# Reshaping a minibinder for a papain-family peptidase

Our target is a rosid protein containing a peptidase C1A papain C-terminal domain.

Target sequence: MQKDWRKEGIVSQVKDQGHCGSCWTFSTTGSLEAAYAQAFGKNISLSEQQLVDCAGAFNNFGCGGGLPSQAFEYIKYNGGLDTEEAYPYTAEDGVCKFSAENVAVRVIDSVNITLGAEDELKHAVAFARPVSVAFEVVDDFRFYNKGVYTSNSCGSTPMDVNHAVLAVGYGVEDGVPYWIIKNSWGSSWGDNGYFKMEFGKNMCGVATCASYPVVA

Starting binder: GKGPMPTKEIMEELKAYVISKAPSLKELFEKRDYSKLTKDPDFKKYAREFLEEKGMDAMVEQLDIGFKLGEF

A model of the two together, with the target as the first chain:
Amino acid sequence: MQKDWRKEGIVSQVKDQGHCGSCWTFSTTGSLEAAYAQAFGKNISLSEQQLVDCAGAFNNFGCGGGLPSQAFEYIKYNGGLDTEEAYPYTAEDGVCKFSAENVAVRVIDSVNITLGAEDELKHAVAFARPVSVAFEVVDDFRFYNKGVYTSNSCGSTPMDVNHAVLAVGYGVEDGVPYWIIKNSWGSSWGDNGYFKMEFGKNMCGVATCASYPVVA
Amino acid sequence: GKGPMPTKEIMEELKAYVISKAPSLKELFEKRDYSKLTKDPDFKKYAREFLEEKGMDAMVEQLDIGFKLGEF
């Protein structure tokens, strides 16, 4: 069985986080952009910089790290997330400049995938929407360009993960099941900004910190 | 657990607690150098202590994971 949300036209363009440890913000906006397109039929771009600058009360530390699930909570209680155009990305920690007049999306709830439940994660991607996920990047991953990534050196626990990305689908290549994952290192990295990673082994912790939003 | 929601007030208290325990970190907070701050062993230690003292066990677990996600 296969799924690719890019074919449904709801997955936004690949972005580039630059030199800031803000992967969690791009994972967050990627899932929100897809959820918004799904619910309202419009493709929008949302502000990562607002998350970097403003989500501190929700255990997020800008370029020092954070979590998509904590970002969804921030957006829910903040009253929304501004457009990318209104609050552009600077790749550095700044002062919060949120403006309610520029809100494009609101979060009413979020769903956390049971820790390590890769089959639950597959069901969420199949029947709900793209899902924010995290995994452990090890040395060889940065040079990925094609095929199904696998590793015997990455860990599979929540404390091993170090990079947040977006699961947009799954498939099988030469008998090997895989996830289709959107990265935030620019469209020149990997397979047009994407990678495939082996499915079925909680590879690199992919199913340990997974969540998706419910938008309004 | 399901401790109380963090607020700006709680996070300002966390900042003050960490600075009281490790005064050298005040400069990193003032510079907004969160990339260095979240990798500092004293920050990690005292931020965890503060959240544990407040009974915010769920936030303690998420804090550590969040620091890892700052590596990229």

Every structure here is computed, and every verdict on binding comes from a prediction about the interface rather than a measurement.

## 1. G66H

We begin with G66H, which is a far poorer predicted binder than the start. The binder's G66, in helix 5, makes a backbone-to-backbone hydrogen bond with the target's own G66. With histidine, the binder cannot be placed reliably. Backbones this close probably leave no room for a ring, and the start remains our working design.

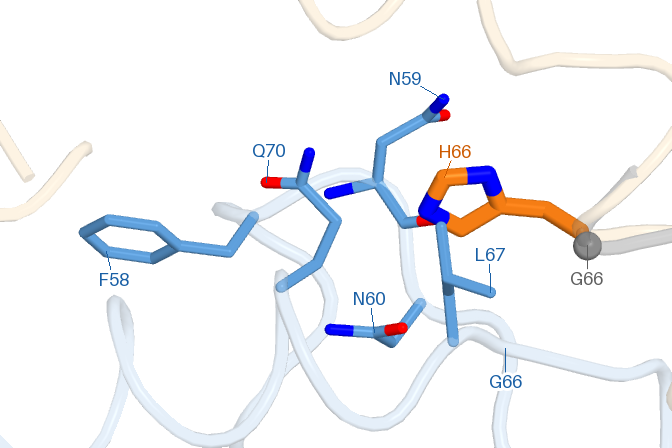
G66H, with the old residue in gray, the new in orange, and target residues including N59, G66 and L67 in blue. Throughout, dashed lines are the polar contacts of just the one model drawn; the text goes by what most predictions agree on, which may be fewer bonds.

## 2. G70L

One turn along the helix, G70L ranks worse. The glycine only grazes target G21, C63, G64 and G65, and the leucine variant yields no trustworthy complex. Leucine may be too bulky for this glycine-rich surface, so we leave it behind.

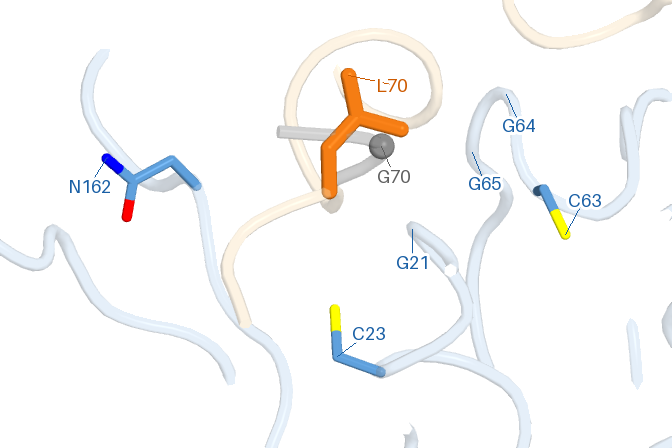
G70L beside target G21, C63, G64 and G65.

## 3. E61L

E61L, also in helix 5, is expected to enhance affinity. The glutamate has no consistent partner on the target, while leucine brushes target M159. Elsewhere, binder M11 picks up target N59, and binder P6, L63 and E71 lose their packing against target A57, N59 and N162, respectively.

A nonpolar side chain plausibly suits a neighboring methionine better than a charged one, though so light a touch is a thin explanation. E61L enters the working design.

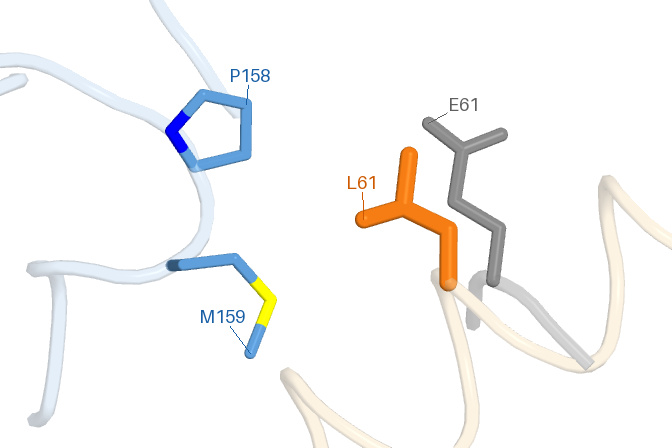
E61L with target P158 and M159.

## 4. I65P

With I65P, predicted affinity is far lower. The isoleucine rests against target L67, P158 and C209; with proline, no dependable arrangement emerges. Remember that proline lacks the amide hydrogen a helix relies on, so it likely distorts helix 5 as well as giving up hydrophobic packing. We keep isoleucine.

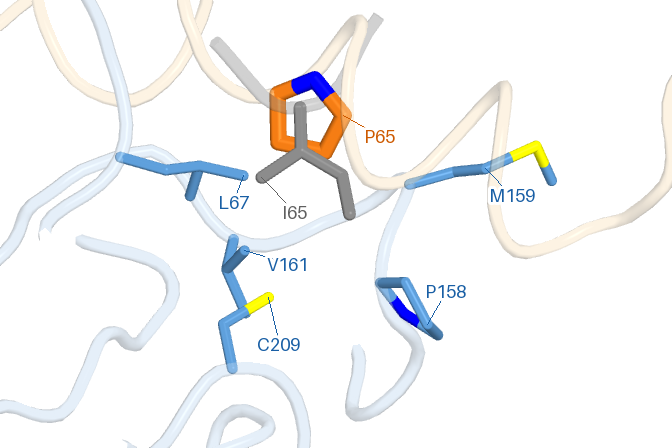
I65P near target L67, P158 and C209.

## 5. P6L+R32K

Now to the binder's loops, where P6L+R32K ranks much worse. P6 lies against target F58, whereas leucine only skims A57, F58 and N59. R32 hydrogen-bonds to the backbones of target D53 and G94 and leans on G94 and V95, whereas lysine retains only glancing contacts.

Lysine probably cannot reproduce the bonding of arginine's broad guanidinium group. But both loops loosen together, so we cannot divide the blame. Neither mutation stays.

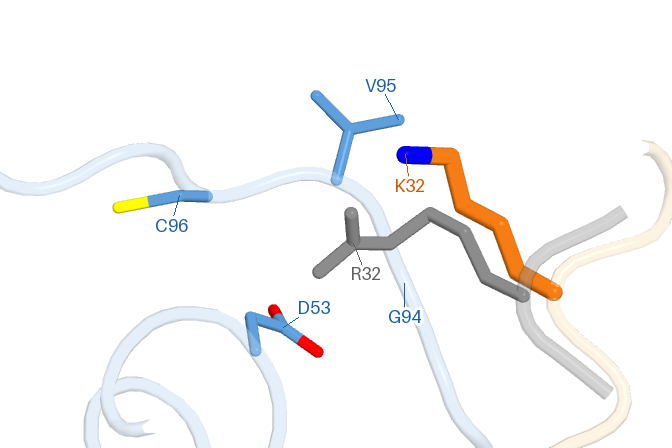
R32K with target D53, G94 and V95.

## 6. Q62R+L69I

Back in helix 5, Q62R+L69I is predicted to weaken binding. Arginine keeps the glutamine's partners, target L67 and Q70. Binder L69, however, nestles among target L67, V161, N162 and H163, and isoleucine holds only N162. That suggests a side chain branching nearer the backbone fits poorly, although the arginine could contribute too. We drop the pair.

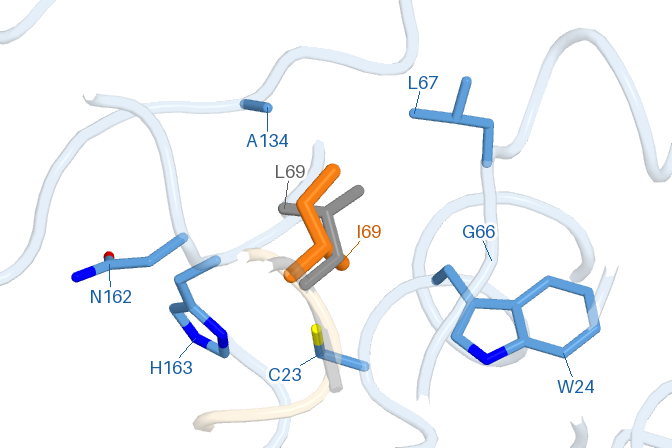
L69I among target L67, N162 and H163.

## 7. K8N+L69A

K8N+L69A is a much poorer predicted binder. In the working design, K8 in helix 1 touches target A57, and L69 occupies the site we just met. The variant's placement is too uncertain to read contacts from. Alanine would plausibly leave that site underfilled, but neither mutation is tested alone, and we keep neither.

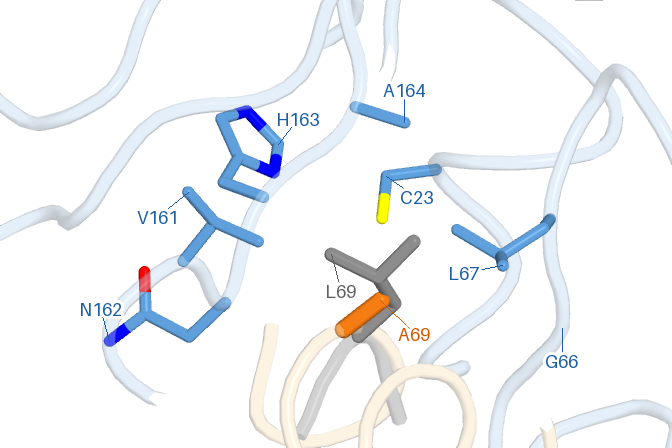
L69A with target L67, V161, N162 and H163.

## 8. G70A

G70A is predicted to strengthen binding greatly. Where glycine hardly meets the target, alanine settles against target G64. Nearby, binder K68 gains contact with target D160, and binder E71 both touches and hydrogen-bonds to target N162.

Think back to leucine at this position. The likely lesson is that the gap accepts a methyl group but not a large branch. Alanine also favors a helix more than glycine does, which may steady the end of helix 5. Our working design now carries E61L+G70A.

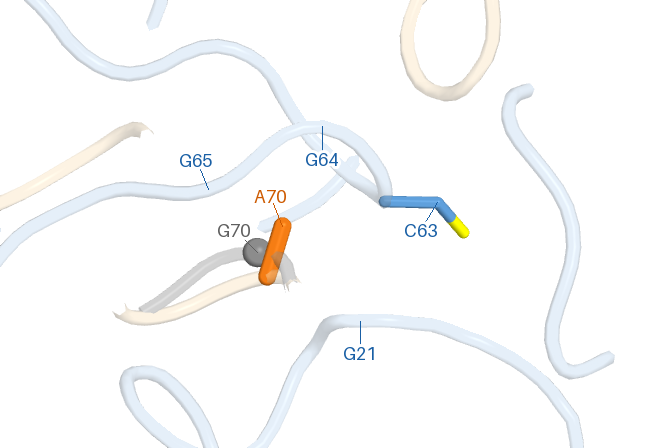
G70A beside target G21, C63, G64 and G65.

## 9. D64M

Predicted affinity is lower with D64M, again in helix 5. Both side chains lie against target M159, and binder L61 now sits more firmly there too. Around target N59, though, binder M59 loses its backbone hydrogen bond and M11 its packing, even as P6 gains a contact. Perhaps the larger side chain nudges the helix out of position. The aspartate stays.

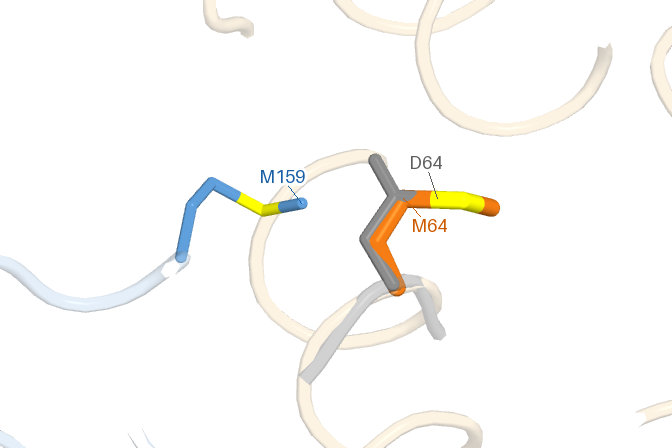
D64M next to target M159.

## 10. E71K

Reversing a charge at the end of helix 5, E71K is expected to reduce affinity. Glutamate hydrogen-bonds to target N162 and rests against it; lysine scarcely reaches it. New contacts from binder K68 to target M159, and from the binder's F72 backbone to target W185, apparently do not compensate. An acceptor of hydrogen bonds seems useful here, and we retain E71.

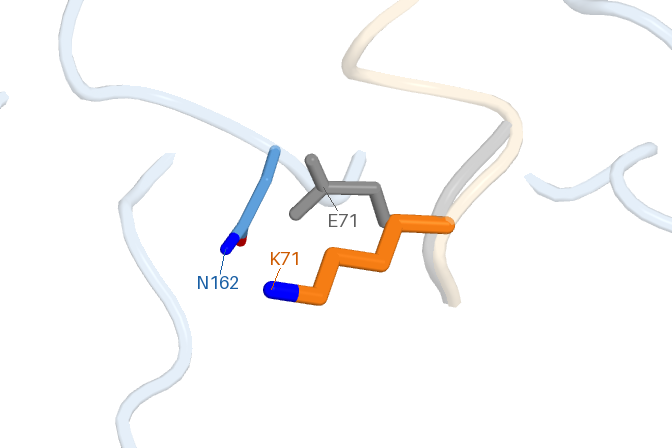
E71K next to target N162.

## 11. G3E+L63Q

G3E+L63Q ranks far worse. G3, in the binder's opening loop, lightly touches target Y77. L63, in helix 5, helps surround target F61, along with binder M11, Y34, T38 and F43. The variant gives no convincing bound structure. A polar amide in that largely hydrophobic cluster is a reasonable suspect, but we cannot clear the glutamate. Both are discarded.

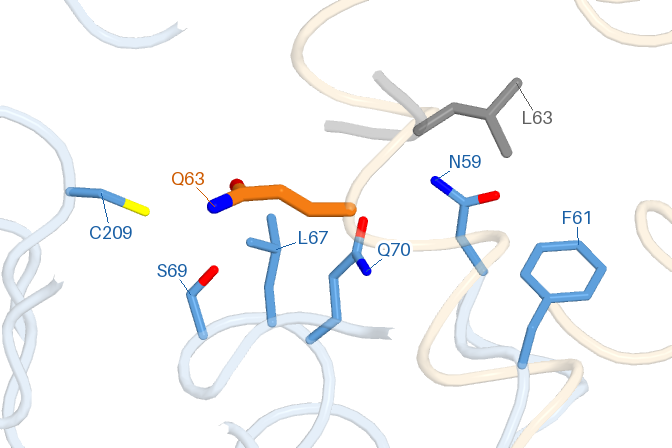
L63Q, with the variant laid onto the earlier design's pose, near target N59, F61 and L67.

## 12. G3L

G3L leaves predicted affinity about the same. Leucine exchanges glycine's faint contact with target Y77 for packing against target Q70 and E73. These polar partners may offer it little, and added contact need not mean a better design. We stay with glycine.

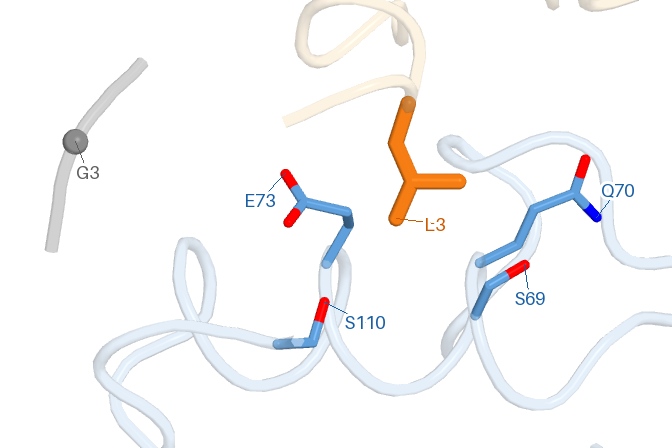
G3L, with the old binder laid onto the new pose, near target Q70 and E73.

## 13. K8E+F72N

K8E+F72N is a better predicted binder. Position 8 touches target A57 with either charge, so the visible change is at the binder's C terminus. Asparagine gives up phenylalanine's packing against target R142 and W185, but keeps V137, N162 and H163, along with the bond from its backbone to Q17.

Its side chain now hydrogen-bonds to target R142 and to both the side chain and backbone of N162, while its own backbone bonds to H163 and W185. Binder E71, meanwhile, loses its hydrogen bond to N162. The new polar network plausibly explains the gain, though we cannot separate it from the charge reversal. Both mutations join the working design.

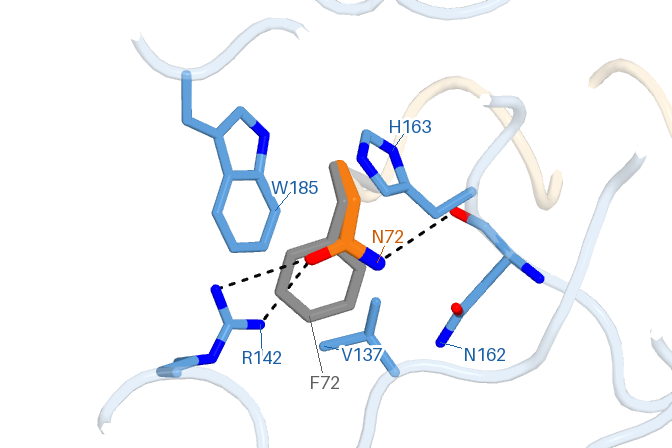
F72N among target V137, R142, N162, H163 and W185.

## 14. G3E+D64M

G3E+D64M is predicted to weaken binding sharply. Methionine still meets target M159, but glutamate finds no lasting contact where glycine brushed target Y77. The opening loop also loosens: binder M5 loses target Y74 and N78, and binder P6 loses target F58. The glutamate may unsettle this loop, but it is never tested alone, and D64M already ranks worse by itself. We adopt neither.

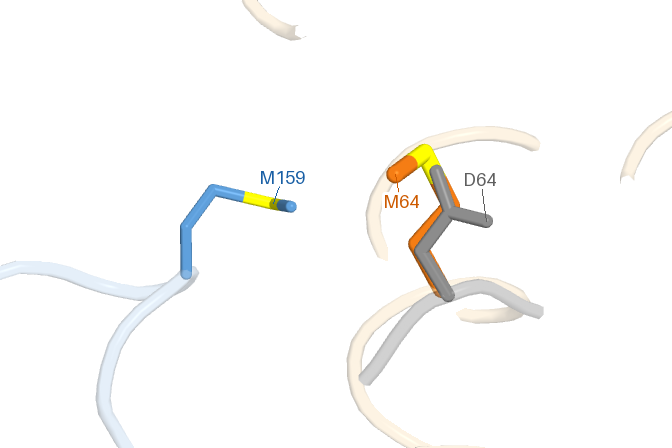
D64M alongside target M159.

## 15. D33Q

D33Q ranks about level with the working design. Either residue in this binder loop merely grazes target D93. Removing a negative charge near another might seem helpful, but they probably interact too little for it to matter. The aspartate remains.

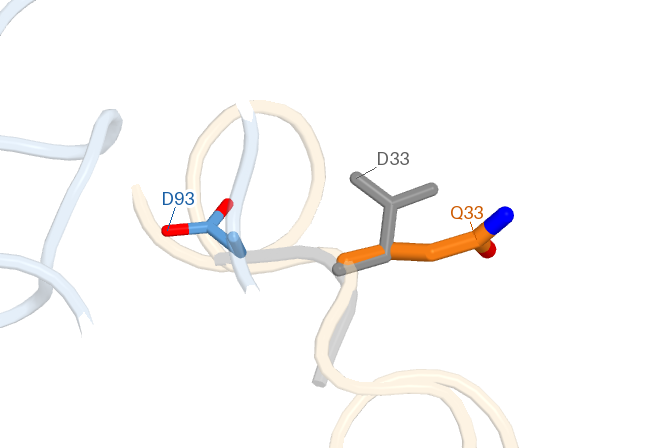
D33Q near target D93.

## What this target wants from a binder

Our best design carries K8E+E61L+G70A+F72N. It is a far better predicted binder than the start, and its interface is modelled with confidence.

Final binder: GKGPMPTEEIMEELKAYVISKAPSLKELFEKRDYSKLTKDPDFKKYAREFLEEKGMDAMVLQLDIGFKLAEN

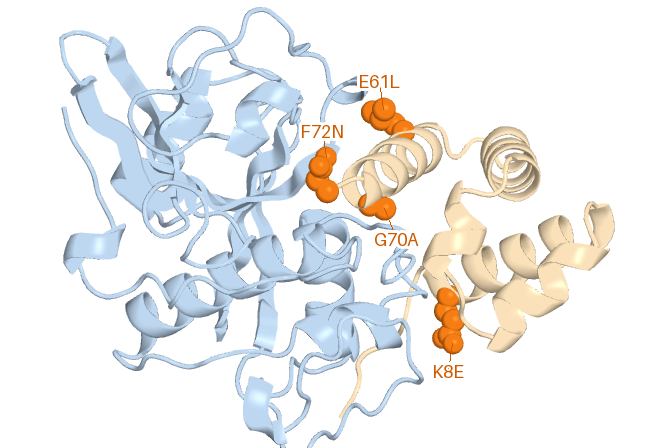
The final complex, with the target pale blue, the binder pale orange and the mutated side chains as orange spheres.

So what should you take home? The predictions favor an intact helix 5 with well-fitted hydrophobic side chains: L63 against target F61, I65 against target L67 and P158, and L69 among target L67, V161, N162 and H163. Binder M11, Y34, T38 and F43 complete the enclosure of target F61. Where the helix runs close to the target's backbone, they favor small residues, glycine at 66 and alanine at 70, the latter giving the largest predicted gain.

At the binder's edges, they prefer leucine to glutamate at 61, aspartate to methionine at 64, and glutamate to lysine at 71. They also support P6, R32 and a hydrogen-bonding asparagine at 72, although that evidence, like that for L63 and L69, comes from paired mutations.

Finally, they argue against bulk at binder positions 66 and 70 and proline at 65. More tentatively, avoid a polar residue at 63, a smaller or differently branched one at 69, and glutamate at 3.